Designing a minibinder against a Streptomyces ANTAR domain-containing protein

The site on this ANTAR domain-containing protein from Streptomyces is a mostly helical surface where glycines, alanines and larger nonpolar residues lie beside charged ones. A binder must cover the greasy parts without stranding polar groups away from water. Ours has 78 residues, forming two helices and a leading loop.

Target sequence: MLSKNRGDGAGKEFSHALGSHASVERATGVLHAVHGMSPAAGFEVLREVAQHTGLTLHSVAESVMAWALGGPLPEMVDQELNAAVRRRMPGDGTQQPG

Starting binder: AARRFFAGFSREERRRKAKRLIEYLERQLERIEDFASELEEEASEAGDEELAREIRDAAEEVRREIEDYKERLAEQLA

Modelled complex:
């Protein structure tokens, strides 16, 4: 309802929402680049990590992107991220190639 | 203990993965700019030029962020 919003609040809400969506989408790109995940699967991984750690989706996404740029990944996020990725990786027989 | 992007990959594997991420960011920016352009036009048609400007400014800020990420990733390739 863009036409009903007035003043600074509507613009600031849009700017905040756009930034948050872009952050999450960038983090799915990291998962795609590193693990080959589809954007949808990557999004679900980030949601699961946020749910299990109690962090916001935005905070998890920022941690993943910071890690991609060479920064550290908090241990709790690392553990949950690896678990969530593993649950979605092809591996119905485990150790498929070896 | 700091973890690095693509830790444990060969130099060539790291380049391929970083390039893939840069390409993803470029597509993200295109989608964001398309979305913002549509909303900016709708705001202008509704007569709300202040909102239209704010939408454009927000998209430009996201563009600057993405270009910065791309630059920093490209530096890791060097």
């Amino acid at each position: 309802m863009l036409s009903k919003n007035r003043g600074d609040g509507a613009g600031k809400e849009f700017s905040h929402a756009l930034g948050s969506h872009a952050s999450v989408e960038r983090a799915t790109g990291v998962l795609h680049a590193v693990h080959g995940m589809s954007p949808a699967a990557g999004f679900e991984v980030l949601r699961e990590v946020a749910q299990h750690t109690g962090l916001t989706l935005h905070s998890v996404a920022e941690s993943v992107m910071a890690w991609a740029l060479g920064g550290p990944l908090p241990e709790m996020v690392d553990q949950e991220l690896n678990a969530a990725v593993r649950r979605r990786m092809p591996g119905d027989g485990t150790q498929q190639p070896g | 203990a700091a973890r690095r992007f693509f830790a444990g990959f060969s130099r060539e594997e790291r380049r391929r993965k970083a390039k893939r991420l840069i390409e993803y960011l470029e597509r993200q920016l295109e989608r964001i700019e398309d979305f913002a352009s549509e909303l900016e036009e709708e705001a202008s048609e509704a007569g709300d030029e202040e909102l239209a400007r704010e939408i454009r400014d927000a998209a430009e800020e996201v563009r600057r962020e993405i270009e910065d990420y791309k630059e920093r990733l490209a530096e890791q390739l060097a």

All structures and outcomes here are computed predictions of the interface, not measurements. Mutations are always in the binder, and each design is made from and compared with the baseline, the best design so far.

1. Q: What follows from Ala1Val in the leading loop, with Leu21Ala and Tyr24Phe in helix 1? A: Computed binding goes down, and no reliable pose emerges. In the baseline, Leu21 covers target Gly29 and Val30, while Tyr24 hydrogen-bonds to target Thr28. Shortening the leucine or removing the hydroxyl could each cost grip.

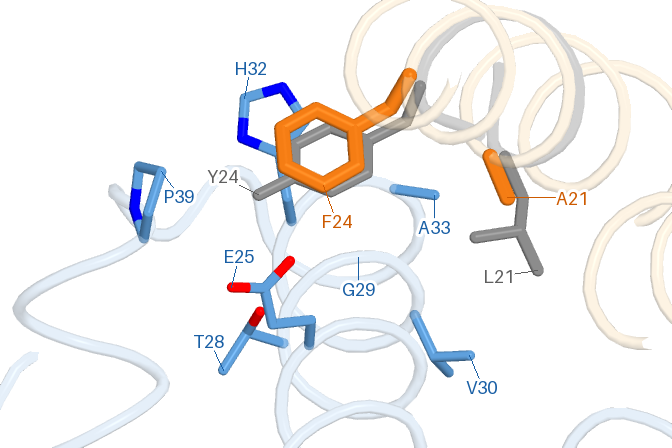
Tyr24Phe and Leu21Ala near target Thr28, Gly29 and Val30, with old side chains gray, new ones orange and target residues blue. Dashes in these pictures mark polar contacts in a single prediction; some don't hold up in repeat predictions, and the text doesn't count them.

2. Q: How do the loop mutations Arg3Lys, Phe5Asp and Asp48His fare? A: Computed binding holds about level. Arg3's salt bridge to target Asp78 disappears, as does Phe5's packing on target Val30, Val34 and Ala68. The pose shifts and binder Phe6 meets target Leu31, Trp67 and Leu73, perhaps compensating. The baseline stands.

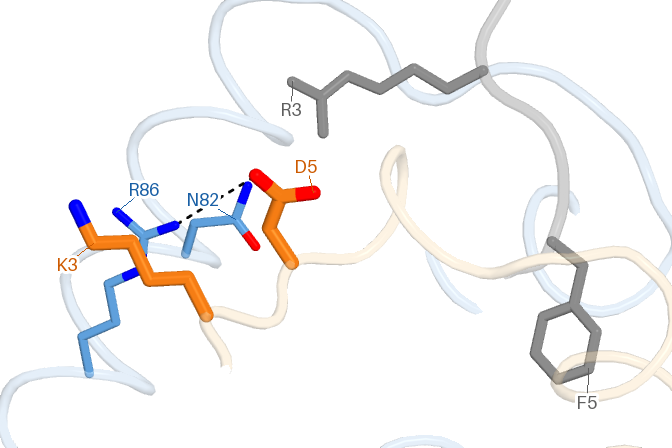
Phe5Asp and Arg3Lys with target Asn82 and Arg86, the old binder overlaid on the new pose.

3. Q: What about Arg3Gln and Phe5Leu in the loop, with Leu21Glu in helix 1? A: Predicted binding falls, and the binder's placement is uncertain. A carboxylate seems ill suited to target Gly29 and Val30, which Leu21 covers, although the loop mutations cannot be excluded.

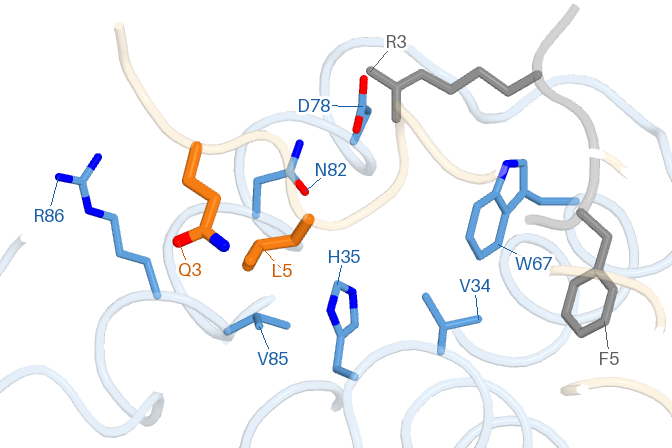
Phe5Leu and Arg3Gln near target Val34, Trp67 and Asp78, the variant overlaid on the earlier pose.

4. Q: What do Ile32Val in helix 1 and Leu73Pro in helix 2 do? A: They lower computed binding and leave the pose in doubt. Valine offers less surface to target Leu18 and Ala22, which Ile32 touches. Proline may distort the helix where Leu73 meets target Leu69. Either could be responsible.

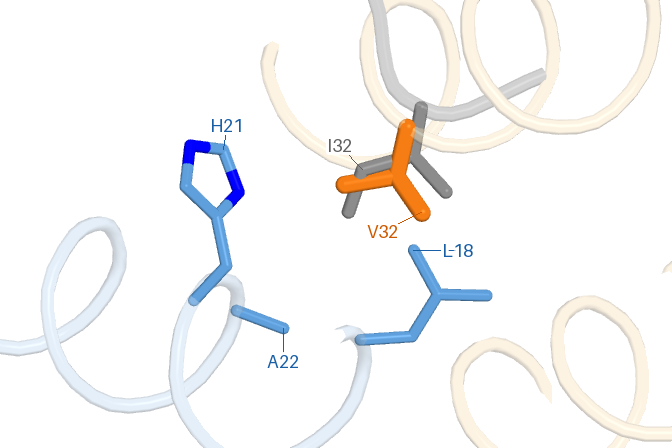
Ile32Val beside target Leu18, His21 and Ala22.

5. Q: How does the binder respond to Arg4Met and Asp48Ala in loops, with Ala46Glu in helix 1? A: Computed binding hardly moves. Arg4 only grazes target Trp67 and Gly70, and none of the new side chains keeps a steady contact, which may explain the tolerance. The design is not kept.

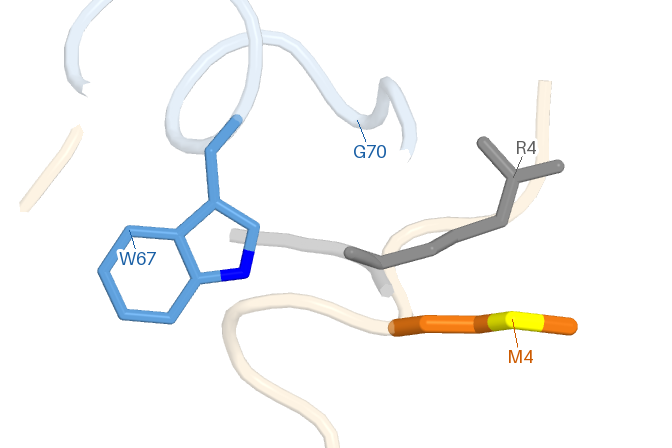
Arg4Met near target Trp67 and Gly70.

6. Q: What happens with Arg4Glu in the loop, Tyr24Lys in helix 1 and Tyr69Phe in helix 2? A: Computed binding drops steeply, with no trustworthy pose. Lysine replaces the flat ring over target Gly29 with a flexible, charged chain, a plausible cause. However, Tyr69 also lies at the interface, against target Arg26, Met65 and Leu69, and position 4 reverses charge.

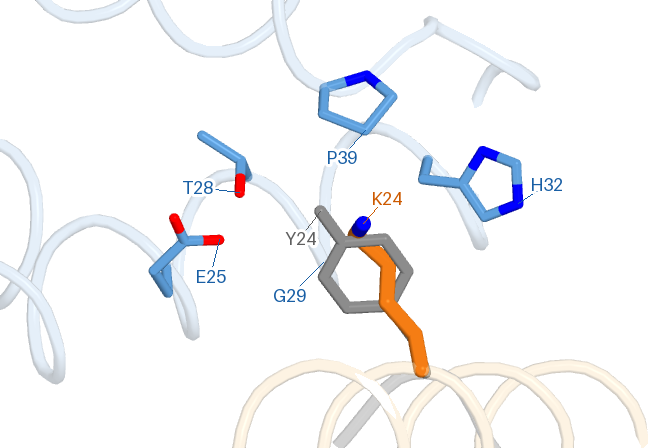
Tyr24Lys near target Thr28, Gly29 and His32.

7. Q: What comes of Ala1Ser in the loop and Tyr24Trp in helix 1? A: Computed binding goes up. Trp24 gives up the hydrogen bond to target Thr28 but lies across target Gly29 and His32; glycine leaves room for a broad ring. Ser1 touches target Asn82, and binder Phe5 trades target Ala68 for His35, Leu81 and Val85, so the source of the gain is unclear. This becomes the baseline.

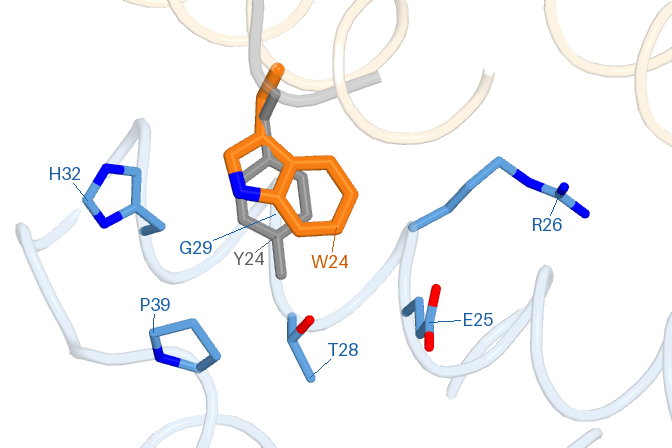
Tyr24Trp beside target Thr28, Gly29 and His32.

8. Q: How does Asp48Asn in the connecting loop fare with Arg72Gln and Leu73Met in helix 2? A: Predicted binding declines. Gln72 and Met73 touch target Leu69 just as their predecessors do, and Asn48 stays off the interface. Binder Glu50 loses contact with target Gly7, but the contacts offer no clear explanation.

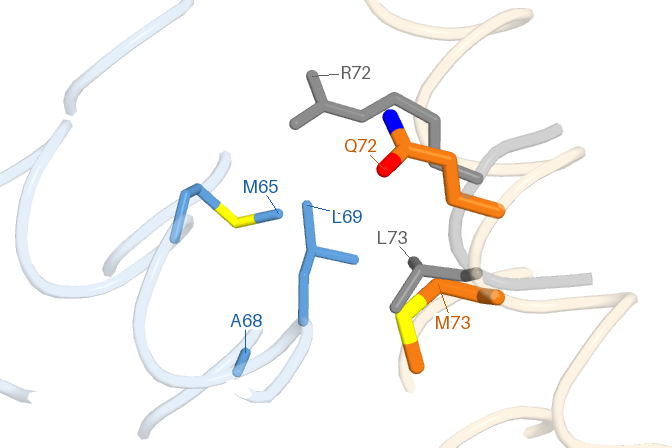
Leu73Met and Arg72Gln near target Met65, Ala68 and Leu69.

9. Q: What do Arg3Pro in the loop, Gln28Leu in helix 1 and Glu50Lys in helix 2 bring? A: Computed binding rises sharply. Pro3 rests on target Trp67, whereas Arg3 only brushes target Asp78. Leu28 gives up glutamine's hydrogen bond to the backbone of target Ala22 and lies against target Glu25 and Arg26, whose stems offer nonpolar surface. Lys50 replaces an acid near target Asp8 and forms a salt bridge with it. Any of these may contribute, and all enter the baseline.

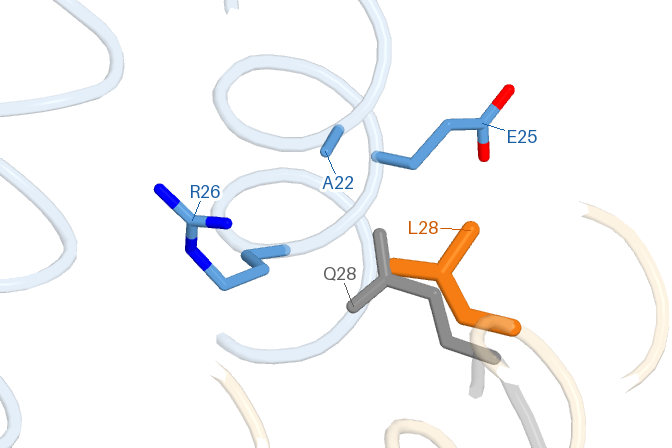
Gln28Leu beside target Ala22, Glu25 and Arg26.

10. Q: What results from Arg20Glu in helix 1, with Val62Thr and Tyr69Phe in helix 2? A: Down goes computed binding. Glu20 loses arginine's hydrogen bond to the backbone of target Ala33. Thr62 brings a hydroxyl to target Leu18 and loses valine's contact with target Ala22. Phe69 keeps tyrosine's partners, making it a less obvious suspect.

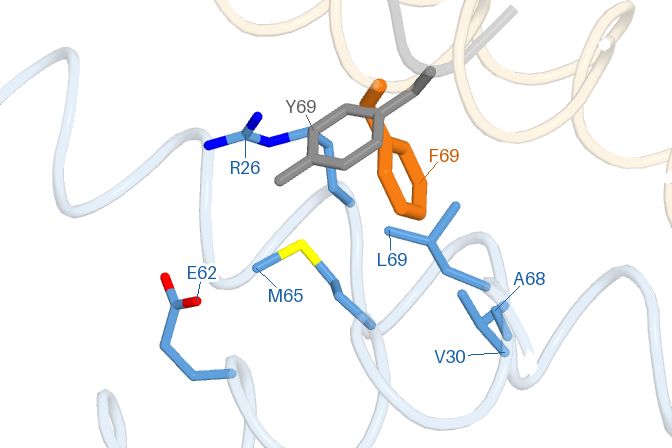
Tyr69Phe among target Arg26, Met65 and Leu69.

11. Q: And Ser1Tyr and Arg4Phe in the loop, with Leu28His in helix 1? A: Computed binding goes down a long way. Neither new loop ring finds a steady partner. His28 hydrogen-bonds to the backbone of target Ala22 and still touches target Glu25 and Arg26, while binder Leu51 leaves target Ala10. A polar ring may fit here less well than leucine, though contacts alone do not explain so large a loss.

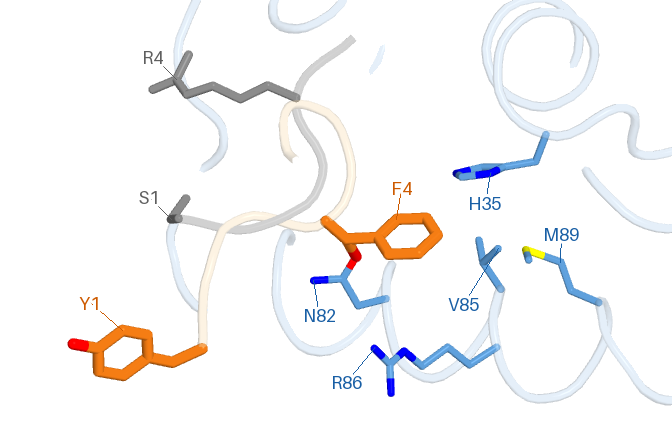
Arg4Phe and Ser1Tyr with target His35, Asn82 and Val85, the old binder overlaid on the new pose.

12. Q: What is the effect of Ala2Ser, Arg4Tyr and Phe5Leu, all in the leading loop? A: Predicted binding stays much the same. Leu5 keeps phenylalanine's contacts with target Val34 and Trp67 and adds target Ala68, while Tyr4 reaches target Gly70. This patch apparently accepts an aliphatic side chain too. The baseline is unchanged.

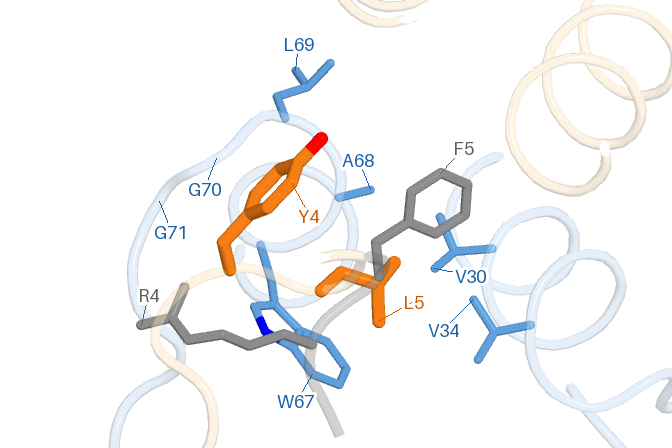
Phe5Leu and Arg4Tyr near target Val34, Trp67, Ala68 and Gly70.

13. Q: What if Ala2Ser in the loop accompanies Ala59Val and Ile66Thr in helix 2? A: Computed binding climbs. Ile66 only grazes target Arg26, but Thr66 hydrogen-bonds to it, a natural pairing of hydroxyl and guanidinium. Ser2 has no steady partner and Val59, like alanine, just skims target Leu18. Thr66 is thus the likeliest contributor, though not tested alone. All three mutations are carried forward.

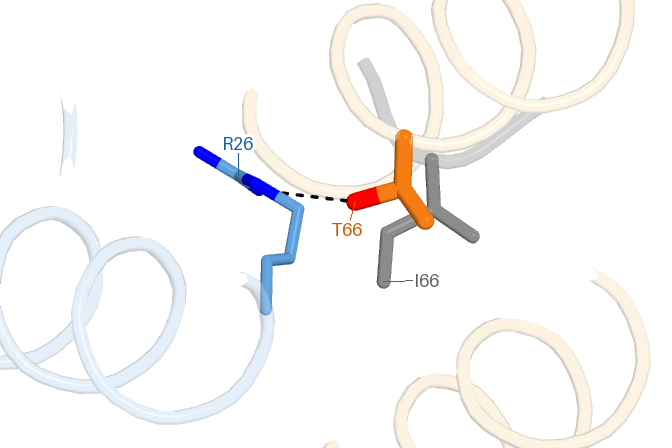
Ile66Thr beside target Arg26.

14. Q: How do Ala18Ile and Arg20Glu in helix 1 combine with Tyr69Phe in helix 2? A: Computed binding is essentially unchanged, and the baseline stays. Ile18 is off the interface and Phe69 preserves tyrosine's packing. Glu20 again loses the hydrogen bond to target Ala33, although binder Lys17 now touches that residue. This points to Val62Thr as the problem in design 10, with the caveat that the backgrounds differ.

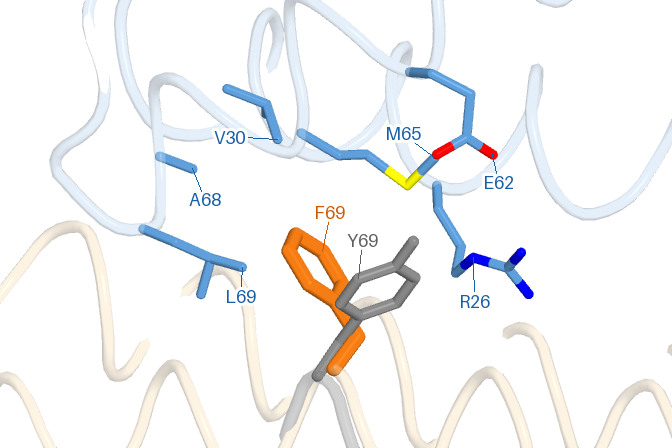
Tyr69Phe with target Arg26, Met65 and Leu69.

15. Q: What follows from Pro3Met in the loop and Ala58Trp in helix 2? A: A large fall in computed binding. Ala58 fits against target Phe14 and Ser15. Trp58 instead touches target Leu18 and hydrogen-bonds to its backbone, while binder Val62 loses that residue, suggesting that the bulky ring crowds the helices apart. Met3 also gives up proline's contact with target Trp67.

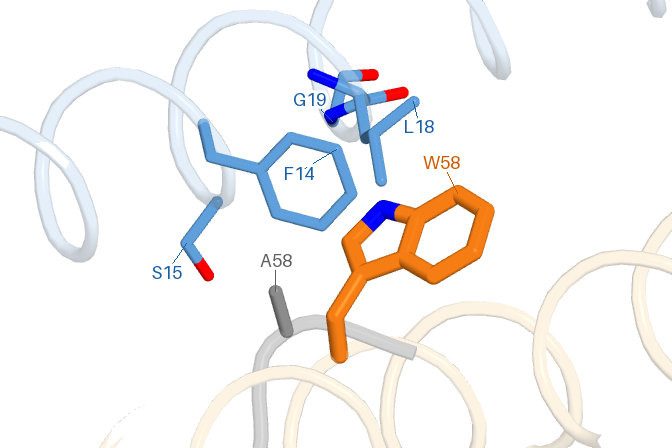
Ala58Trp near target Phe14, Ser15 and Leu18.

16. Q: What happens with Ser1Met in the loop and Trp24Tyr in helix 1? A: Computed binding holds steady. Both rings cover target Gly29, His32 and Pro39; tryptophan hydrogen-bonds to the backbone of target Glu25, and tyrosine to target Thr28. Met1 finds no partner. Either ring seems adequate in this background, and the baseline keeps Trp24.

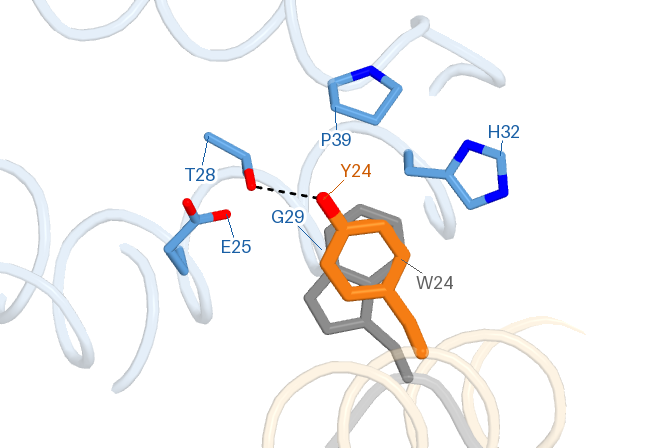
Trp24Tyr among target Glu25, Thr28, Gly29, His32 and Pro39.

17. Q: How do Pro3Lys in the loop and Lys50Ser in helix 2 fare? A: There is little change in predicted binding, so the baseline remains. Both the packing on target Trp67 and the salt bridge to target Asp8 vanish, so neither appears essential. By inference, design 9 owes more to Leu28 or to removing Glu50's negative charge, and design 15 suffers mainly from Trp58.

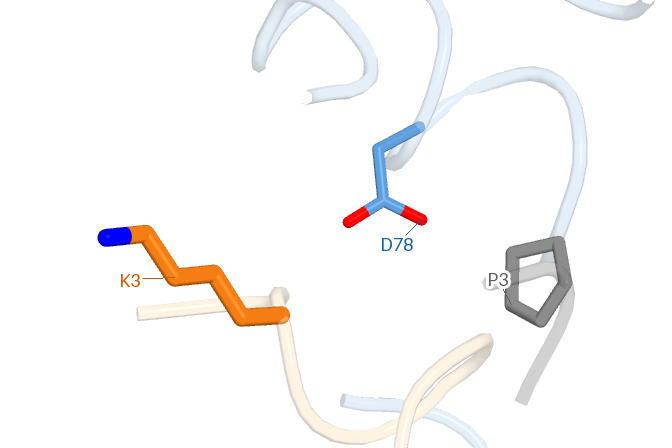
Pro3Lys with target Asp78, the old binder overlaid on the new pose.

18. Q: What about Arg20Glu and Phe35His in helix 1, with Glu54Gln in helix 2? A: Computed binding comes out about even, and the design is not kept. Glu20 hydrogen-bonds to target His32 in place of arginine's bond to target Ala33. His35 loses only a glancing touch on target Phe14, and Gln54 keeps the contact with target Gly11. These positions appear forgiving.

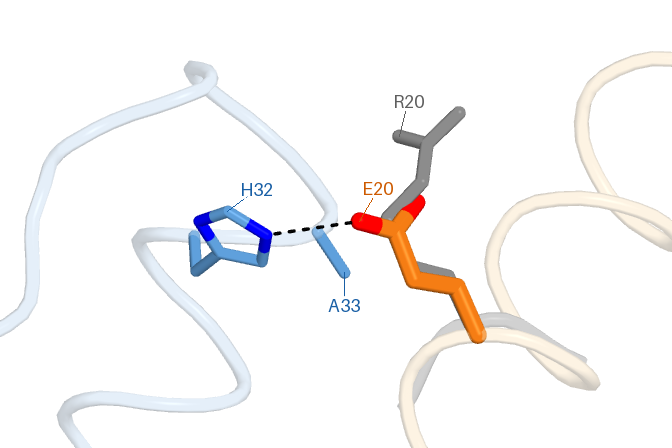
Arg20Glu beside target His32 and Ala33.

The best design overall is design 13, with a confidently modelled interface and computed binding far above the start. It carries Ala1Ser, Ala2Ser, Arg3Pro, Tyr24Trp, Gln28Leu, Glu50Lys, Ala59Val and Ile66Thr.

Final binder: SSPRFFAGFSREERRRKAKRLIEWLERLLERIEDFASELEEEASEAGDEKLAREIRDAVEEVRRETEDYKERLAEQLA

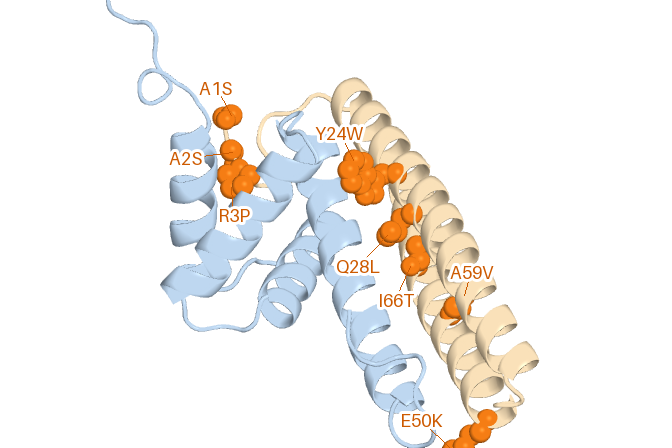
The final complex, with the target pale blue, the binder pale orange and side chains that differ from the start as orange spheres.

What does this target want? Since the mutations come in groups, single-position preferences are inferences. On helix 1, the predictions favor Leu21 over target Gly29 and Val30, tryptophan or tyrosine at binder position 24, Leu28 against target Glu25 and Arg26, and Ile32 against target Leu18 and Ala22. On helix 2, they favor a small Ala58 facing target Phe14, a nonpolar Val62 on target Leu18, an aromatic ring at position 69, and Arg72 and Leu73 beside target Leu69.

Polar partners complete the modelled interface: binder Arg31 pairs with target Glu25, and binder Glu65 and Thr66 engage target Arg26. Near target Asp8, binder position 50 can be lysine or serine, while the leading loop and positions 20, 35 and 54 allow some variety. The predictions argue against shrinking or charging binder position 21, lysine at 24, histidine at 28, bulk at 58, a hydroxyl at 62 and proline within helix 2.